Designing a nanobody against a bacterial BspA family protein

The target is a BspA family leucine-rich repeat surface protein from bacteria, possibly a single domain of it.

Target sequence: MNLGDIDTSLITDMSYLFNSTDRKDFSGIEAWDVSNVTNMSGMFEKAKAFSQPLEKWDVSKVTSMSRMFAEAESFNQPLNNWDVSNVTNMCGMFRNATSFNQPLDSWDISNVDCMDDMFEGAKAYTYGELEN

Starting nanobody, numbered sequentially along the chain: QVQLVESGGGLVQAGGSLRLSCAASGYTSFIDVMGWYRQAPGKERELVAGIRLSDGSTYYADSVKGRFTISRDNAKNTVYLQMNSLKPEDTAVYYCAAITIAGSTYNYWGQGTQVTVSS

Every structure and binding effect described here is computed rather than measured.

1. Problem: Is the Y27R variant predicted to bind the target more tightly than the starting design? Solution: Yes, more tightly. In the binder's CDR1 loop, Tyr27 rests against the target's Ile11 and Asp13 and hydrogen-bonds to the Asp13 backbone. Arg27 instead lies against Met14 and bonds to the Ser15 backbone. Its long reach and hydrogen-bond donors probably suit this stretch of target loop. The Y27R variant becomes the working design.

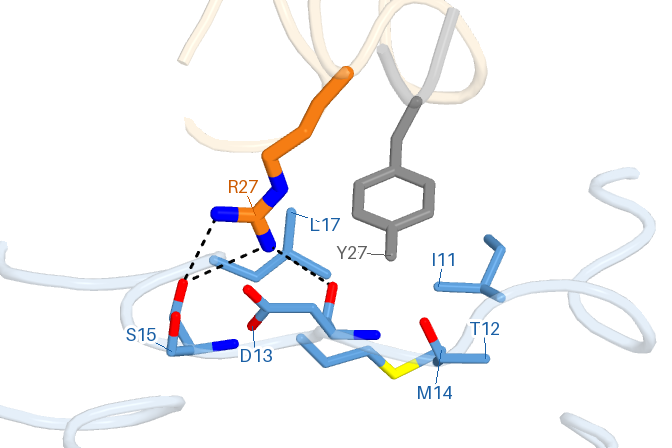
Y27R near target Ile11, Asp13, Met14 and Ser15, with the old side chain gray, the new one orange and target residues blue. Only one of the repeated predictions is pictured each time, with dashes for its possible hydrogen bonds; the description keeps to bonds found in a majority of the models.

2. Problem: Does the F30D variant outperform the working design at binding? Solution: No, it is predicted to underperform badly. Phe30, in CDR1, sits against a greasy patch formed by the target's Ile11, Leu17 and Trp32. With aspartate there, no reliable bound arrangement emerges. A small, charged side chain likely both leaves the patch uncovered and resists being buried. Phe30 stays.

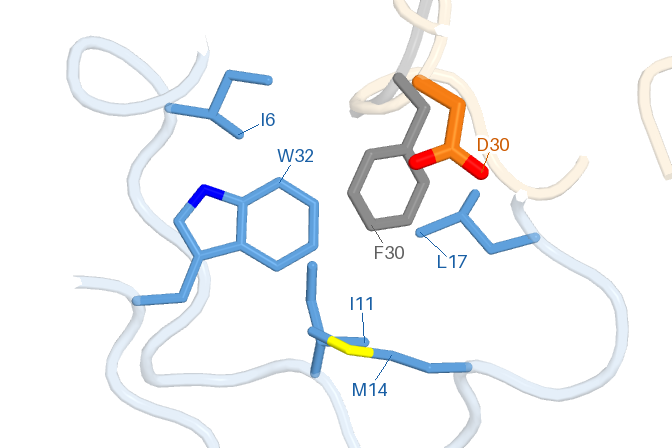
F30D laid onto the earlier design's pose, near target Ile11, Leu17 and Trp32.

3. Problem: Does F30W make this binder stickier to the target? Solution: No, it is modelled as less sticky. Tryptophan keeps Phe30's contacts with target Ile11, Leu17 and Trp32 and adds Thr8 and Met14, while the binder's Ser104 gains a hydrogen bond to target Asp22. Those additions do not explain the loss, though the bulkier ring may fit less comfortably. The swap is dropped.

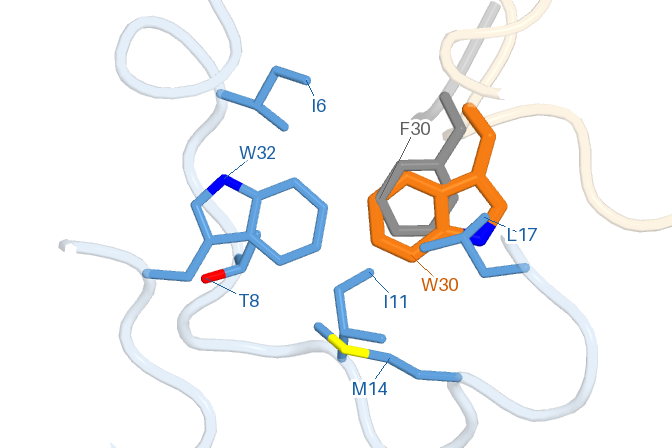
F30W among target Thr8, Ile11, Met14, Leu17 and Trp32.

4. Problem: Suppose D32E were present. Would this become a poorer binder? Solution: No, it is expected to be about as good as before. The binder's Asp32, in CDR1, touches target Met1. The longer glutamate keeps that contact and forms a salt bridge with target Arg23. The cost of shedding water and pinning down a flexible side chain may cancel the attraction. Asp32 remains.

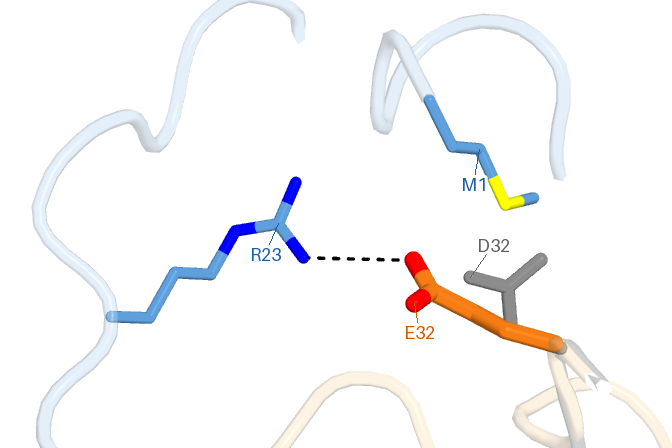
D32E beside target Met1 and Arg23.

5. Problem: Should the I101V variant be considered a downgrade from the working design? Solution: No, it is predicted to be essentially a lateral move. In CDR3, Ile101 nestles among the target's Leu3, Ile6, Phe18 and Trp32, and its backbone hydrogen-bonds to Arg23. Valine, a carbon shorter, loses Ile6 and Trp32 but keeps the rest, which is apparently enough. With no clear gain, Ile101 stays.

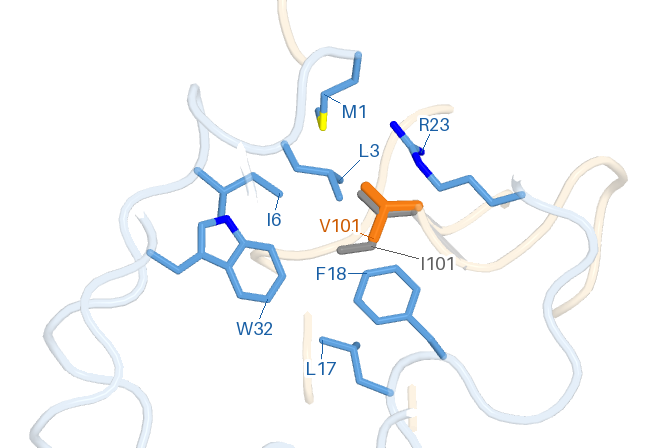
I101V among target Leu3, Ile6, Phe18, Arg23 and Trp32.

6. Problem: In which direction does I101P move binding? Solution: Sharply downward, in the prediction. Ile101's hydrophobic contacts and backbone bond to target Arg23 give way to a complex that cannot be modelled with confidence. Proline restricts the backbone and lacks an amide hydrogen, so it may distort CDR3 just where the loop meets the target. This candidate is set aside.

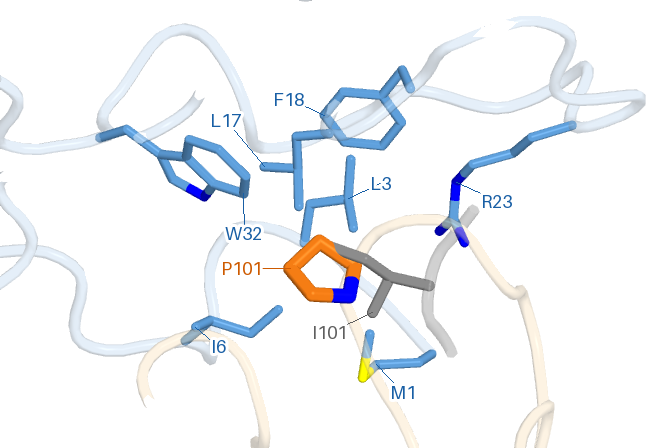
I101P near target Leu3, Ile6, Phe18, Arg23 and Trp32.

7. Problem: Does a candidate carrying both D32L and A102L bind more tightly than the working design? Solution: No, its computed binding is much weaker. Beforehand, the binder's Asp32 touches target Met1, while Ala102 in CDR3 lies against target Phe18 and bonds through its backbone to Thr21. Afterward, there is no dependable bound structure. Crowding at 102 or the lost charge at 32 could be responsible, but the effects cannot be separated. Neither swap is kept.

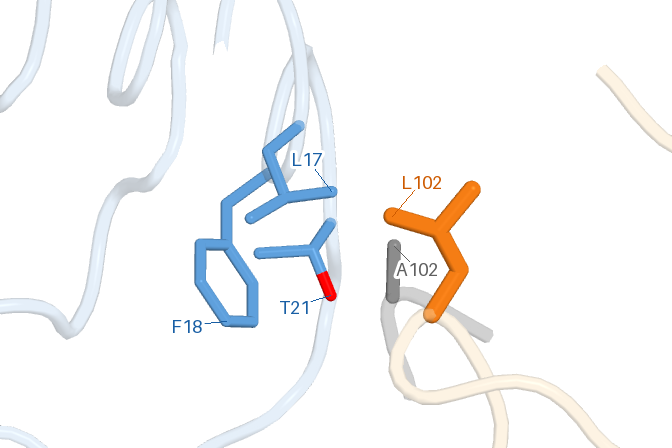
A102L near target Leu17, Phe18 and Thr21.

8. Problem: Does the R27K variant outperform the working design? Solution: No, it is predicted to underperform. Lysine keeps Arg27's hydrogen bond to the target's Ser15 backbone and gains a salt bridge with Asp13, but leaves Met14. Both side chains are positive, so charge alone seems insufficient, and arginine's broad, flat tip may fit this loop better. Arg27 stays.

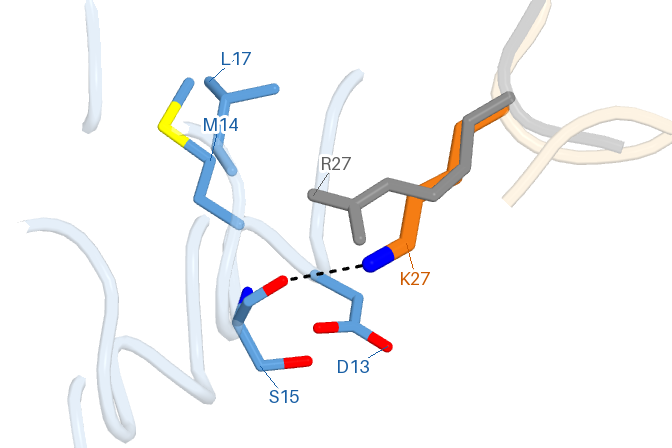
R27K beside target Asp13, Met14 and Ser15.

9. Problem: Does R52I make the binder stickier? Solution: No, the prediction has it less sticky. Arg52, in CDR2, only grazes target Met1, and isoleucine makes no lasting contact with the target. So faint a touch hardly explains the decline; the arginine might also help shape the binder's own loops. It is retained.

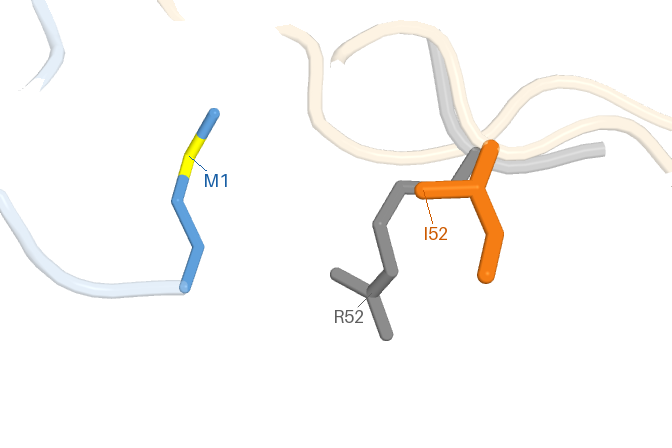
R52I near target Met1.

10. Problem: With I101L in place, would this be a poorer binder? Solution: Yes, a far poorer one by prediction. Ile101 fits against target Leu3, Ile6, Phe18 and Trp32, yet its isomer leucine yields no convincing complex. Isoleucine and the tolerated valine both branch right next to the backbone, whereas leucine branches a carbon farther out. Shape therefore seems to matter as well as greasiness. Ile101 stays.

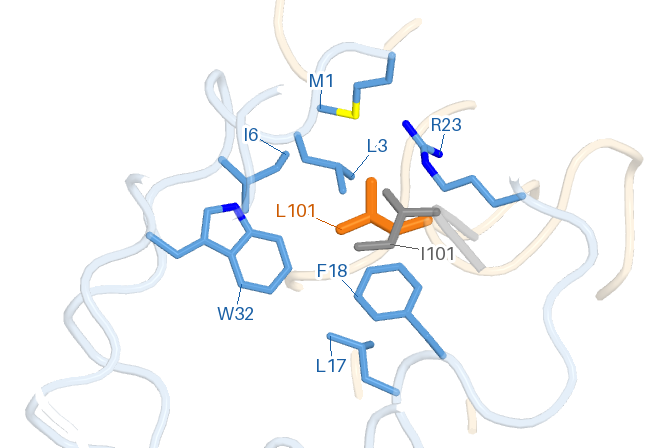
I101L near target Leu3, Ile6, Phe18 and Trp32.

11. Problem: Is the A102V variant a downgrade from the working design? Solution: Yes, a predicted downgrade. Valine preserves Ala102's backbone hydrogen bond to target Thr21 but, despite being larger, loses the contact with Phe18. The space may accommodate a methyl group better than a branched side chain. Ala102 remains.

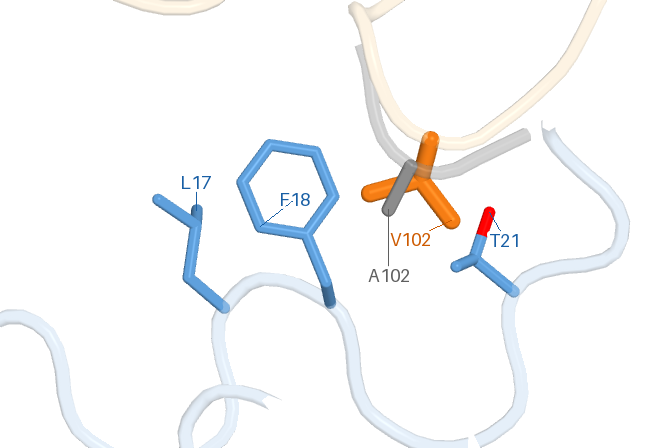
A102V beside target Phe18 and Thr21.

12. Problem: Which way does binding shift with F30Y? Solution: Downward, as modelled. Tyrosine still meets the target's Ile11 and Leu17 but loses Phe30's contact with Trp32. Its only addition is a hydroxyl, which probably sits poorly in these nonpolar surroundings and displaces the ring. The working design keeps Phe30.

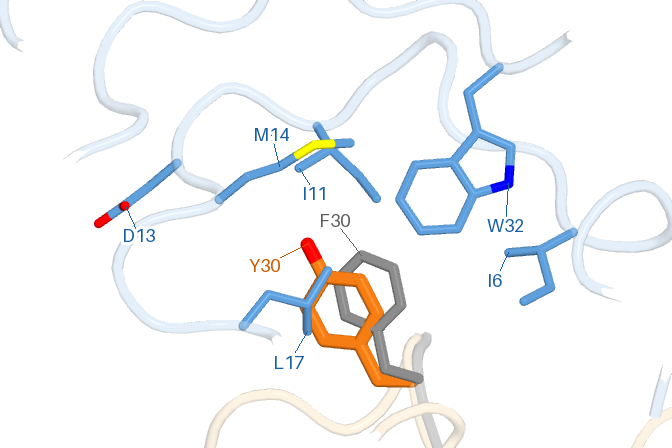
F30Y near target Ile11, Leu17 and Trp32.

13. Problem: Does the S29V variant bind more tightly than the working design? Solution: Yes, it is predicted to bind more tightly. Ser29, in CDR1, merely brushes the target's Ile6 and Ile11, while valine settles against both. The neighboring Phe30 also picks up target Thr8. Replacing a small polar group with a hydrophobic one plausibly extends the greasy contact around Phe30. S29V joins Y27R in the working design.

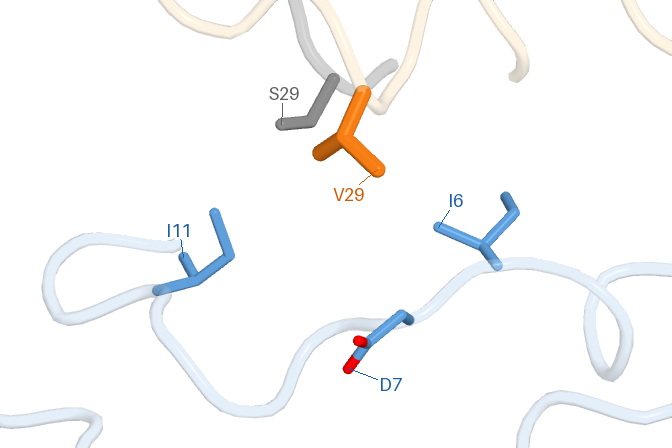
S29V beside target Ile6 and Ile11.

14. Problem: Does a candidate with S54K and G103Q together outperform the working design? Solution: Yes, it outperforms in the computation. Neither Ser54 in CDR2 nor Gly103 in CDR3 holds a consistent contact with the target. Lys54 now forms a salt bridge with target Asp5, and Gln103 hydrogen-bonds to the backbone of target Ser20. The binder's Ser104 also gains a backbone hydrogen bond to target Asp22. The longer side chains seem to reach unused polar partners, though neither swap can be credited alone. Both are carried forward.

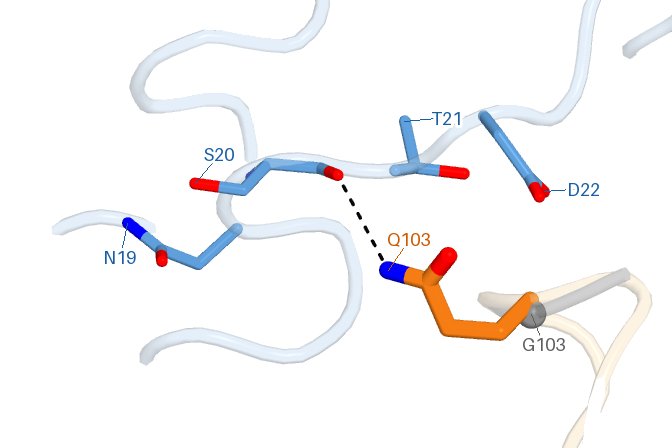
G103Q near target Asn19, Ser20, Thr21 and Asp22.

15. Problem: Does S104R make the binder stickier to the target? Solution: No, it is expected to be less sticky. Ser104, in CDR3, hydrogen-bonds to target Asp22 through both backbone and side chain. Arginine offers an opposite charge but scarcely reaches that aspartate, and the binder's Gln103 loses its bond to target Ser20. A short hydroxyl-bearing side chain probably suits this close approach better. Ser104 stays.

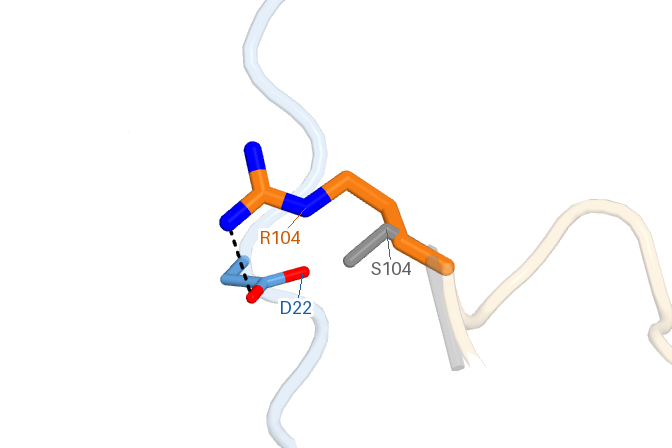
S104R near target Asp22.

16. Problem: Suppose F30Y were added to the updated working design. Would it become a poorer binder? Solution: Yes, much poorer in the prediction. Phe30 here contacts target Ile6, Thr8, Leu17 and Trp32, whereas tyrosine meets only Ile11 and Leu17. The binder's Val29 loses target Ile6, and Ala102 loses Phe18. Gln103 gains contact with target Thr21 and a bond to the Asp22 backbone, evidently too little to compensate. The hydroxyl appears to unsettle packing across both loops, and Phe30 is kept.

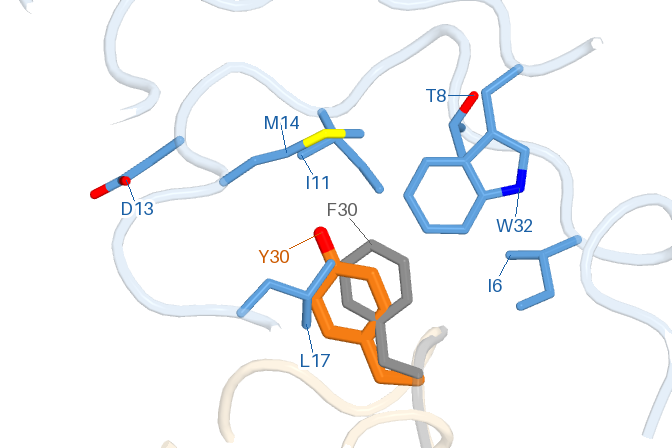
F30Y near target Ile6, Thr8, Ile11, Leu17 and Trp32.

17. Problem: Should the A102G variant count as a downgrade? Solution: Yes, it is computed to be a downgrade. Glycine keeps the backbone bond to target Thr21 but has no methyl to rest on Phe18. The binder's Gln103 trades the target's Ser20 backbone for that of Asn19, Ser104 loses its backbone bond to Asp22, and Asp32 leaves Met1. Glycine's flexibility may loosen CDR3 and its surroundings. Ala102 remains.

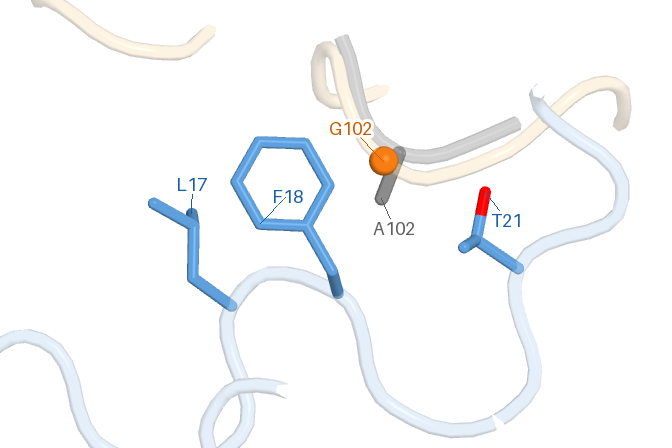
A102G beside target Phe18 and Thr21.

The best design overall is candidate 14, carrying Y27R, S29V, S54K and G103Q. It is predicted to bind far better than the starting nanobody, with moderate confidence in the modelled interface.

Final sequence: QVQLVESGGGLVQAGGSLRLSCAASGRTVFIDVMGWYRQAPGKERELVAGIRLKDGSTYYADSVKGRFTISRDNAKNTVYLQMNSLKPEDTAVYYCAAITIAQSTYNYWGQGTQVTVSS

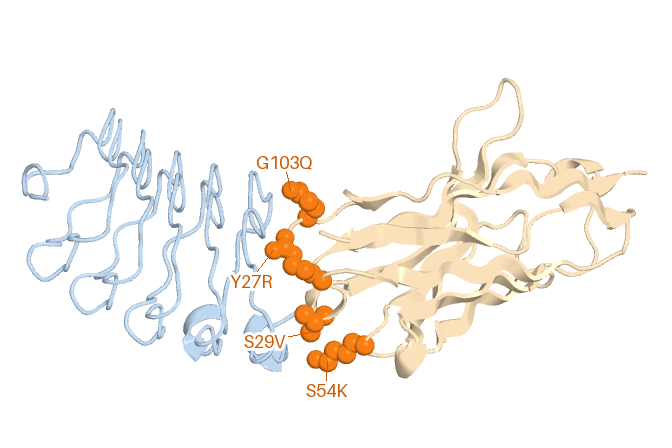
The final complex, with the target pale blue, the binder pale orange and side chains that differ from the start as orange spheres.

What does this target want from a binder? The predictions favor closely fitted hydrophobic side chains on the surface formed by its Leu3, Ile6, Ile11, Leu17, Phe18 and Trp32. On the binder, that means valine at 29, phenylalanine at 30, isoleucine or valine at 101, and alanine at 102, with the backbone at 101 and 102 bonding to target Arg23 and Thr21.

Around that core, they favor polar residues of the right reach: Arg27 for the backbone of target Asp13 and Ser15, Ser104 for target Asp22, and the jointly tested Lys54 and Gln103 for target Asp5 and Ser20. Arg52 is worth keeping, and either aspartate or glutamate serves at 32.

The predictions argue against aspartate, tyrosine or tryptophan at 30, proline or leucine at 101, glycine or valine at 102, arginine at 104, and paired leucines at 32 and 102. They also caution against trading fit for a salt bridge, as with lysine at 27.